# A nanobody on the helical face of an SCP-2 domain

Let's begin with the surface our nanobody covers. The target is an SCP-2 sterol transfer family protein from Microscilla, possibly a single domain of it. The covered face is mostly helical and greasy, with methionines, leucines and a phenylalanine, and a loop at one edge presents a lysine.

The target: MEEKDVTPTQIFDTLAIRFREAKALEHKIDSNLHFTLTDQTKGNYLYTVKVQNGKLEVKTGHHNKPTCTVRTKAQTYVDVNLGKTKPQMAIMLGKIKVSNLPEMFLFAQLFEKFTLDYVK

The starting nanobody: QVQLQESGGGLVQAGGSLRLSCAASGHGVRIDVMGWFRQAPGKEREFVGAIDLDTGSTSYADSVKDRFTISRDNAKNTVYLEMNNLKPEDTAVYYCAAIALRLYGEDLPLPTLYWGQGTQVTVSS

Here is the predicted structure of the unmutated complex.
């Protein structure tokens, strides 16, 4: 798998094996994030990621009441996860729209960083 | 908490130049990214440019690229917006913005977006 072939689907499909259960329990995380990742060619990627009581739940589509919403282009999200784009810079430029900035960054720390090694 | 103080605004003729400053202060924070925005009367606030304070990397809106330059003075915790070849359509209130990371707490940063009060730039034809 090369970096140019990474999709949002692969990033979300690997969340379970990257999840830091102990960290989520330690900080008593109770969050429900809605992701909207736009792609004019492939259509939008919609995900809900819920973390509660140290348990992770990842579903396509938007479910339940969100505690944080994230909207960005699919490629921008991939670039952030590959370390090619600094998320704070993307937010400043308006490329990532987030309803709860501290929660988004807290969420990111609940997972080991994505790498190509996670994709078979 | 972070405080941002803009200065350097004023009235300038079209084709002229102006330099804005934004001084940042705050206890228990590290300032990570700073940017400039502007808002003309009756319009939504728009992005002008930003600088990554760790790397010095800059990014600009297309409308100001090659005319505006962002620089930094880390000793003064200050960023600058050097505006050249000013046009009447550059007339706006210019705002400084910063994303700062709180240094309190063990292993969970709390990034927050801060805004200055703005400084008026008026470009006459």
């Amino acid at each position: 798998m090369e970096e140019k072939d990474v999709t949002p689907t692969q990033i979300f499909d690997t969340l379970a094996i990257r999840f830091r259960e102990a960290k989520a329990l330690e900080h008593k995380i109770d969050s429900n994030l809605h992701f909207t990742l736009t792609d004019q060619t492939k259509g939008n990627y919609l995900y809900t990621v819920k973390v509660q009581n140290g348990k992770l739940e990842v579903k396509t589509g938007h479910h339940n009441k969100p505690t944080c919403t994230v909207r960005t282009k699919a490629q921008t999200y991939v670039d952030v996860n590959l370390g090619k784009t600094k998320p704070q810079m993307a937010i400043m430029l308006g490329k990532i729209k987030v309803s709860n900035l501290p929660e988004m960054f807290l969420f990111a720390q609940l997972f080991e960083k994505f790498t190509l090694d996670y994709v078979k | 908490q972070v405080q941002l103080q803009e200065s350097g605004g004023g009235l300038v003729q079209a084709g002229g130049s102006l330099r804005l400053s934004c001084a940042a202060s705050g206890h228990g924070v590290r300032i990570d990214v700073m940017g400039w925005f502007r808002q003309a009367p009756g319009k939504e606030r728009e992005f002008v440019g930003a600088i990554d304070l760790d790397t010095g990397s800059t990014s600009y809106a297309d409308s100001v690229k090659d005319r505006f330059t962002i620089s930094r003075d880390n000793a003064k915790n200050t960023v600058y917006l050097e505006m050249n070849n000013l046009k009447p359509e550059d007339t706006a209130v210019y705002y400084c913005a910063a994303i700062a990371l709180r240094l309190y707490g063990e292993d969970l940063p709390l990034p927050t977006l801060y805004w200055g009060q703005g400084t008026q730039v008026t470009v006459s034809s």

Numbering runs sequentially along each chain and follows no antibody scheme. Every structure and outcome here is a computational prediction, judged at the interface, and none is a measurement.

At the outset, the binder's D32, D52 and D54 form salt bridges with the target's K86. Its V33, F37, F47, A50, S59, A97 and I99 cover the target helix running from Q88 to L93, while the later part of CDR3 reaches the target's H27, L101, P102, F105 and L106. Mutations are always in the binder, and each variant is built on and compared with the best design so far, the incumbent.

## CDR3 and the base of CDR2

We start in CDR3 with P111G, and in silico its affinity improves over the starting design. The proline rests against the target's L101 and F105, whereas glycine only grazes them and P102. Elsewhere, the binder's A50 gains contact with M92 and its L101 with F105. Since the site itself loses packing, the likely explanation is that removing the rigid ring lets the loop settle differently. This variant becomes the incumbent.

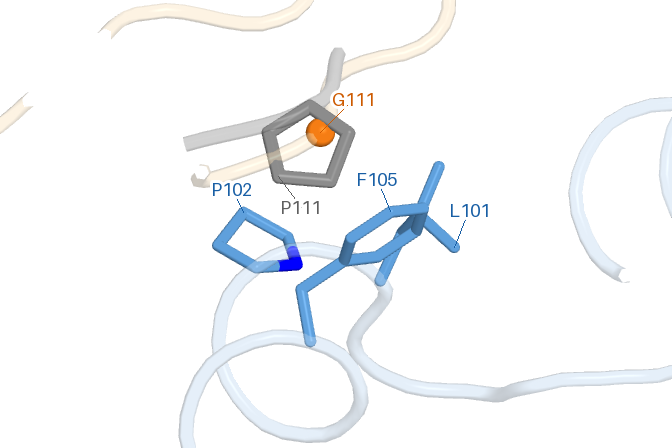
P111G beside the target's L101, P102 and F105, with the old side chain in gray, the new one in orange and target residues in blue. Throughout, dashed lines are the polar contacts of just the one model drawn; only those that persist from model to model count as bonds in the text.

Next comes A50Y in CDR2, which is predicted to bind far worse than the incumbent. Alanine fits against the target's M89 and M92; tyrosine keeps M89 but trades M92 for L93. The binder's D32 and V33 stop packing on Q88, and S59 loses L93. CDR3 picks up some contact, but the ring appears too large for this spot and probably displaces its neighbors. We keep alanine.

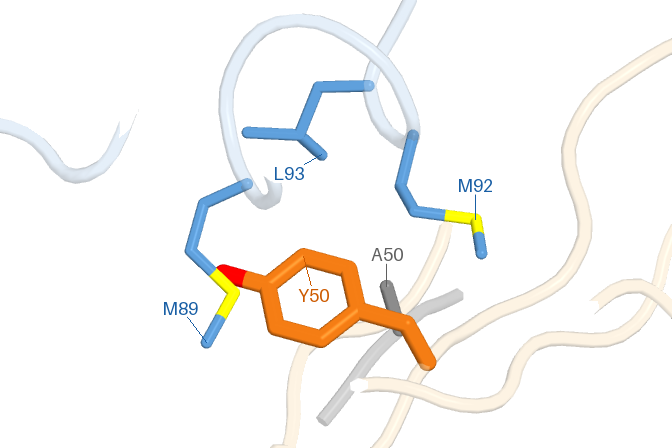
A50Y with the target's M89, M92 and L93.

Back in CDR3, T112R makes predicted binding no different. Threonine hardly reaches the target's L101 and P102, while the longer arginine lies against P102. The binder's D107 also comes near the target's E26, and those two negative charges may offset the gain. The incumbent stays.

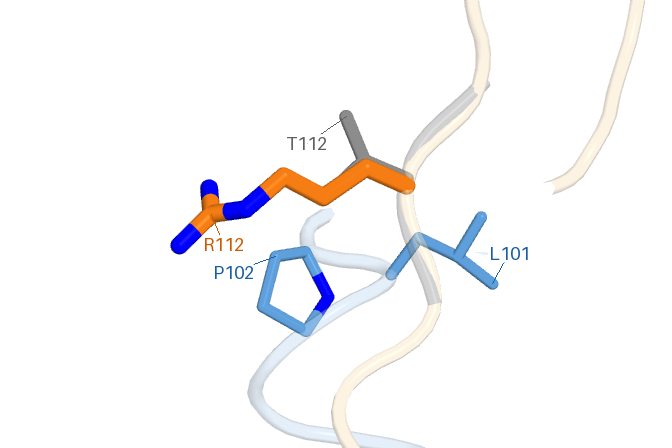
T112R near the target's L101 and P102.

R102Q+L110I+G111A, all in CDR3, is predicted to produce tighter binding. The binder's position 102 has no lasting contact as either residue. Isoleucine at 110 adds the target's P102 to the leucine's contact with L106, and alanine at 111 restores packing on L101 and F105 without a proline ring. Nearby, the binder's Y104 meets L106, L108 meets K23, and the backbone of P109 hydrogen-bonds to Q109. The loop seems better seated, though we cannot credit any single mutation. All three are carried forward.

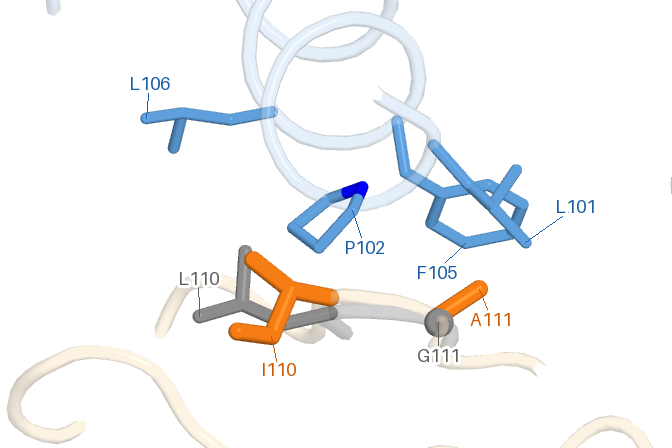
L110I and G111A against the target's L101, P102, F105 and L106.

## CDR1 and CDR2 beside the methionines

With S57I in CDR2, computed binding holds steady. Serine and isoleucine alike only brush the target's M89. A greasier side chain presumably gains little when it has nothing to lie against, and serine stays.

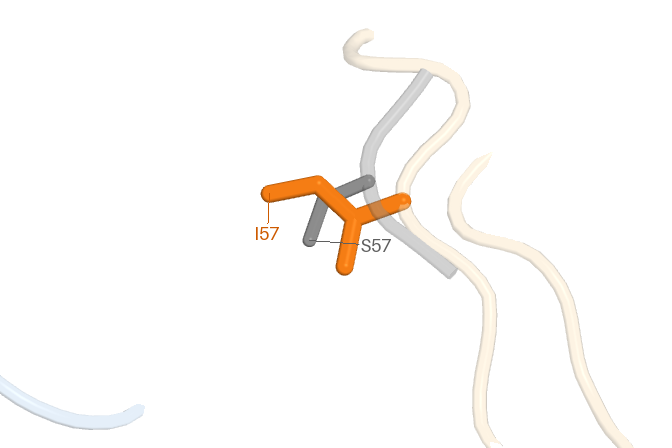
S57I, with no target residue close enough to be drawn.

For G35S in CDR1, the modelled affinity is on par with the incumbent. Serine packs on the target's M92, which glycine scarcely reaches, and the binder's L113 now touches M92 too. A small polar group may offer a methionine little, but the contacts don't settle why there is no gain. We keep glycine.

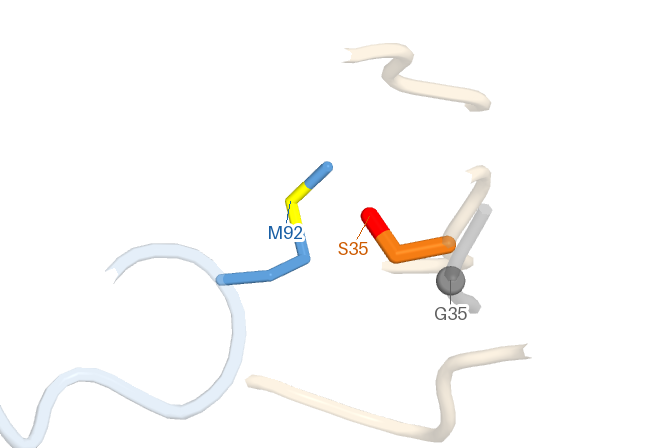
G35S next to the target's M92.

Versus the incumbent, V33P+D52N+S57L, spanning CDR1 and CDR2, is expected to bind equally well. Proline covers the target's Q88, M89 and M92 just as valine does, and leucine at 57 remains at the fringe of M89. Asparagine at 52 gives up the salt bridge and most of the contact with K86. The binder's D32 also loses its hydrogen bond to Q88, and A111 its contact with L101. Perhaps the remaining aspartates satisfy the lysine well enough. None of the three is kept.

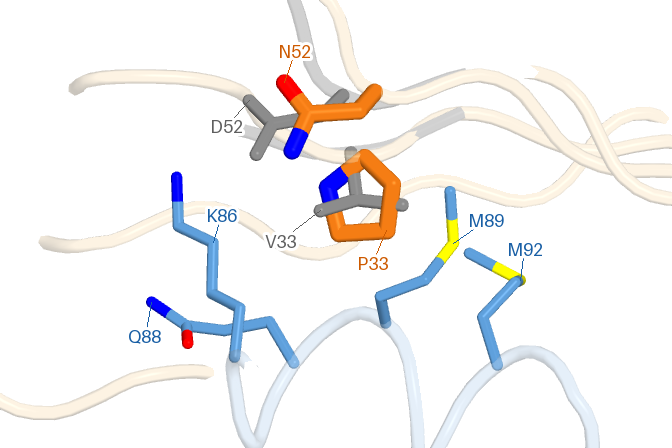
V33P and D52N with the target's K86, Q88, M89 and M92.

## CDR3 along F105 and Q109

P109L, in CDR3, makes predicted binding stronger. The proline lies against the target's Q109, while leucine packs on F105 and preserves the backbone hydrogen bond to Q109. The binder's Y104 also gains contact with H27. Leucine is a natural partner for an aromatic ring, although freeing the backbone from proline could matter as well. This is our new incumbent.

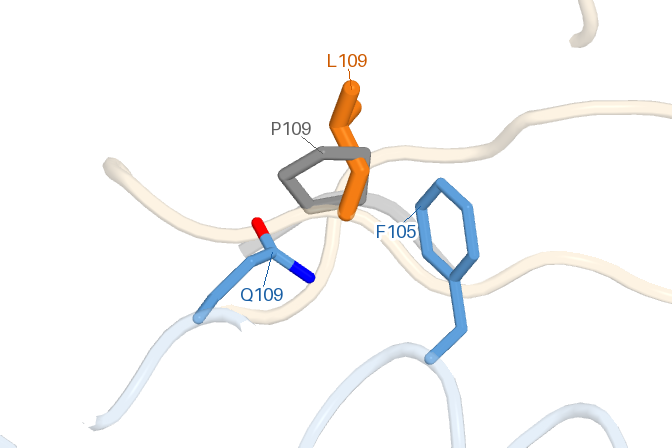
P109L with the target's F105 and Q109.

A111I, two residues along, produces equivalent binding in the model. Isoleucine keeps alanine's contacts with the target's L101 and F105 and extends to Q88. Meanwhile the binder's D52 loses M89, I99 loses L101, and Y104 loses H27. The extra bulk seems to be accommodated at its neighbors' expense, so alanine stays.

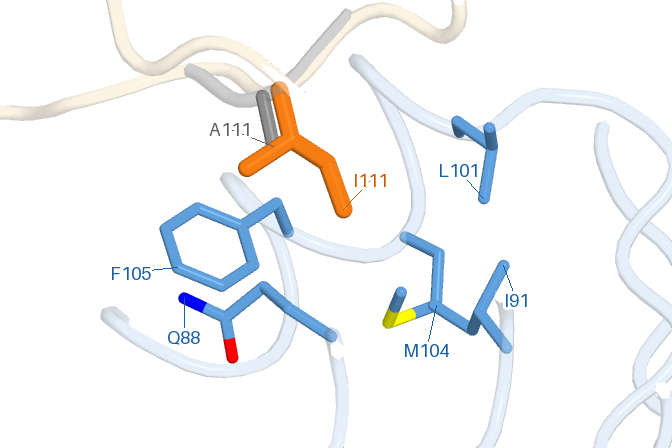
A111I among the target's Q88, I91, L101, M104 and F105.

Now take L108Q+L109Y+I110W, three consecutive CDR3 mutations that together lower predicted binding. Glutamine at 108 still touches the target's K23, H27 and Q109 and adds a hydrogen bond to H27, but loses L106. Tyrosine at 109 keeps the backbone hydrogen bond and lets go of F105. Tryptophan at 110 covers P102 and L106, as isoleucine does. The binder's D52, I99 and L101 also lose packing. Thinner hydrophobic coverage is a plausible cause, with the blame impossible to divide. The incumbent stands.

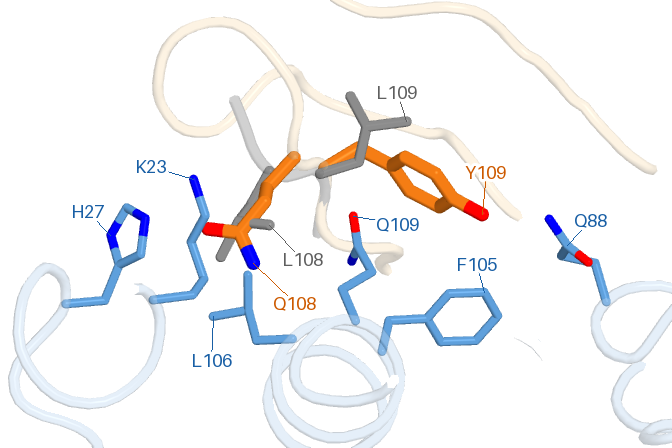
L108Q and L109Y with the target's K23, H27, F105, L106 and Q109.

The computed affinity of D52Y+L109Y+A111L declines relative to the incumbent. In CDR3, this tyrosine at 109 retains both F105 and the hydrogen bond to Q109, and leucine at 111 adds Q88 to L101 and F105. In CDR2, tyrosine at 52 touches K86 and M89 but cannot form the salt bridge. The binder's D32 loses its bridge too, S59 loses L93, and I99 loses L101. Asparagine at 52 was tolerated in its combination, so I suspect a wider disturbance around the lysine, though no mutation is isolated. We keep none of them.

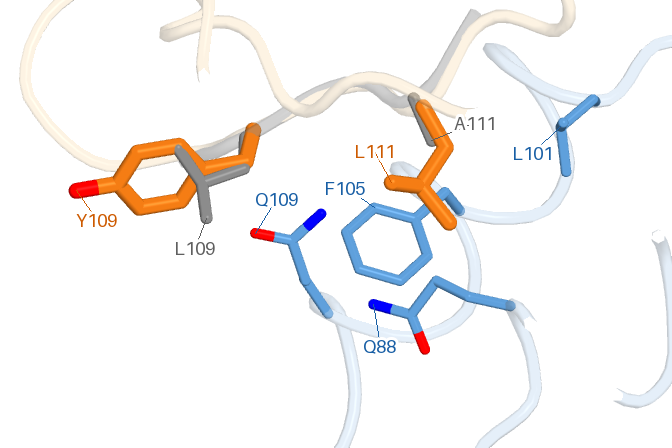
A111L and L109Y near the target's Q88, L101, F105 and Q109.

## Around M92, H27 and K86

A97Y, at the start of CDR3, is predicted to bind worse than the incumbent. Both side chains contact the target's M92, but with tyrosine present, the framework residue F37 no longer does. The new ring apparently crowds out an existing partner of the methionine. Alanine stays.

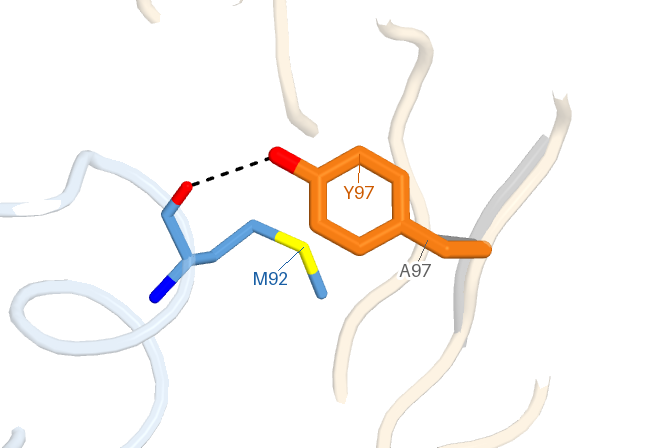
A97Y against the target's M92.

Y104F, in the middle of CDR3, leaves modelled binding unchanged. Either ring lies on the target's H27 and L106, which suggests that the hydroxyl contributes little. We stay with tyrosine.

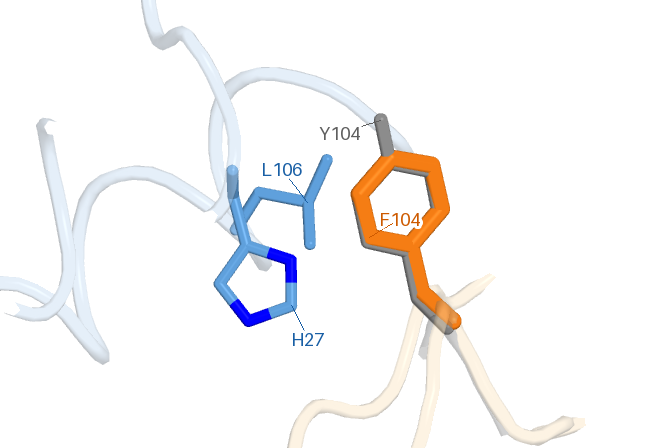
Y104F with the target's H27 and L106.

D52W+A98W+L109S is predicted to produce far looser binding. Tryptophan at 52 in CDR2 touches the target's K86 and Q88 and leaves M89. Its salt bridge is gone, and so are those of the binder's D32 and D54. In CDR3, position 98 stays marginal to M92 even as tryptophan, serine at 109 keeps the backbone hydrogen bond but loses F105, and I99 loses L101. Stripping the lysine of its charged partners is a likely cause, though the other mutations may contribute. The variant is set aside.

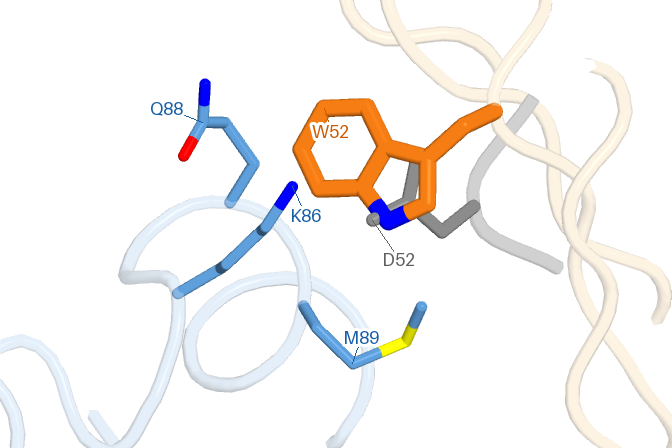
D52W beside the target's K86, Q88 and M89.

Here S59T, in CDR2, keeps predicted binding steady. Threonine sits against the target's L93 as serine does, while the binder's A50 loses contact with M89. The added methyl group brings no evident benefit, and serine remains.

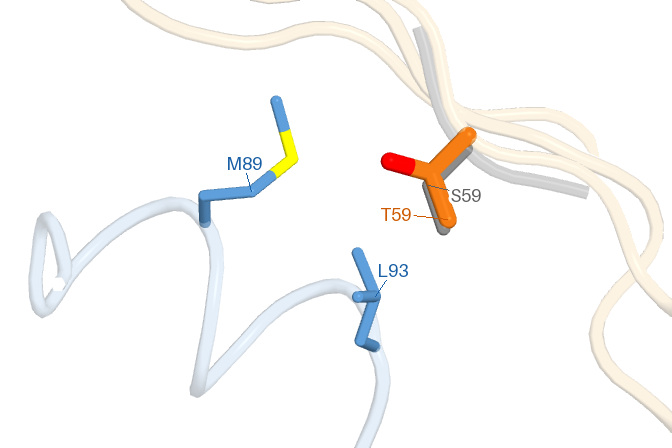
S59T with the target's M89 and L93.

In silico, D32S+L109E+I110L has an affinity on par with the incumbent. Serine at 32 in CDR1 keeps the hydrogen bond to the target's Q88 but loses the bridge to K86. In CDR3, glutamate at 109 retains the backbone bond to Q109 without packing on F105, and leucine at 110 covers the same P102 and L106. The binder's D52 loses M89. The contacts don't explain why these losses cost so little, and they warn us against treating leucine at 109 as essential. The incumbent is unchanged.

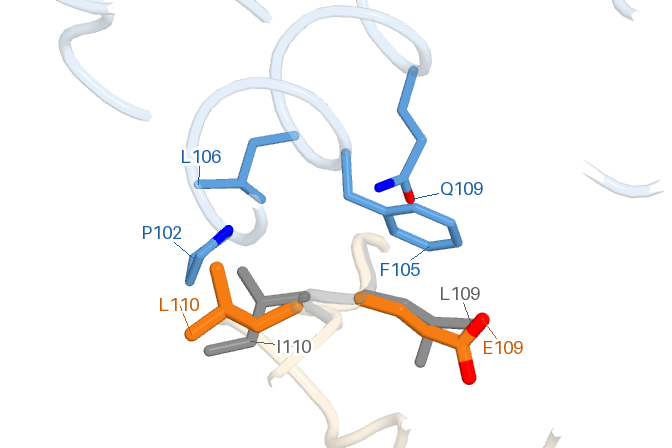
I110L and L109E with the target's P102, F105, L106 and Q109.

V33P+A50H+T112R, with one mutation in each CDR, is predicted to bind worse than the incumbent. Proline at 33 again preserves the contacts with the target's Q88, M89 and M92, and arginine at 112 again reaches P102. Histidine at 50 keeps M89 and extends to L93, while the binder's S59 loses L93, A97 loses M92, and I99 loses L101. The other two mutations have appeared in neutral variants, and the displacement of S59 echoes A50Y, so the ring at 50 is the main suspect, though untested alone. The incumbent stays.

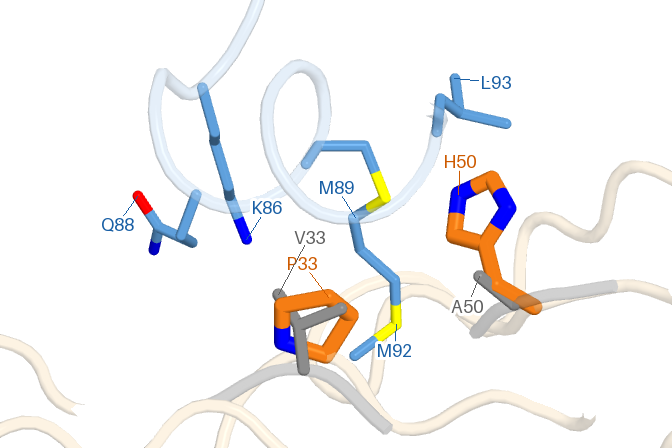
V33P and A50H with the target's K86, Q88, M89, M92 and L93.

## The whole interface

The best design overall carries R102Q+P109L+L110I+P111A, all in CDR3. It is predicted to bind far better than the start, and its interface is modelled with confidence.

Its sequence: QVQLQESGGGLVQAGGSLRLSCAASGHGVRIDVMGWFRQAPGKEREFVGAIDLDTGSTSYADSVKDRFTISRDNAKNTVYLEMNNLKPEDTAVYYCAAIALQLYGEDLLIATLYWGQGTQVTVSS

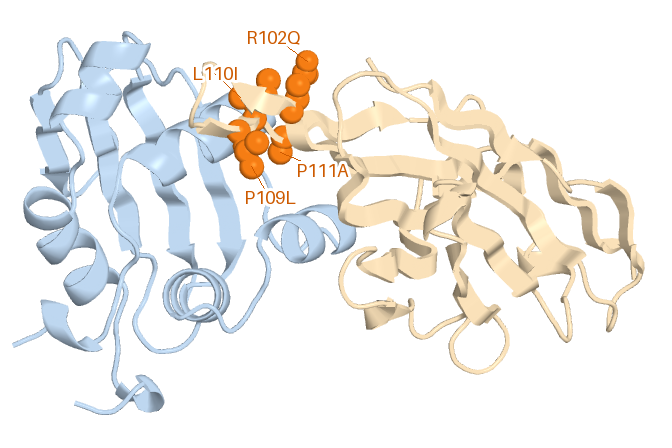
The final complex, with the target in pale blue, the binder in pale orange and the side chains that differ from the start as orange spheres.

So what does this target want? Over its L101, P102, F105 and L106, the predictions favor a CDR3 with aliphatic side chains at 108 to 110, a small residue at 111, and no proline at 109 or 111. A ring at 104, tyrosine or phenylalanine, lies on H27 and L106, and the backbone at 109 hydrogen-bonds to Q109 with every side chain tried. The binder's D107 pairs with K23 and hydrogen-bonds to H27, though it and E106 sit near the like-charged E26.

Over the target's M89, M92 and L93, the predictions favor hydrophobic cover from V33, F37, F47 and I99, with alanine at 50 and 97, where rings appear to displace neighbors. Extra bulk at 35, 57, 59 or 112 brings no predicted gain.

At K86, they favor keeping the acidic cluster of D32, D52 and D54. Variants that lose just one of those salt bridges hold level, while those with an aromatic residue at 52 lose more and are predicted to bind worse. Avoid crowding that lysine, and judge any larger side chain by what its neighbors give up.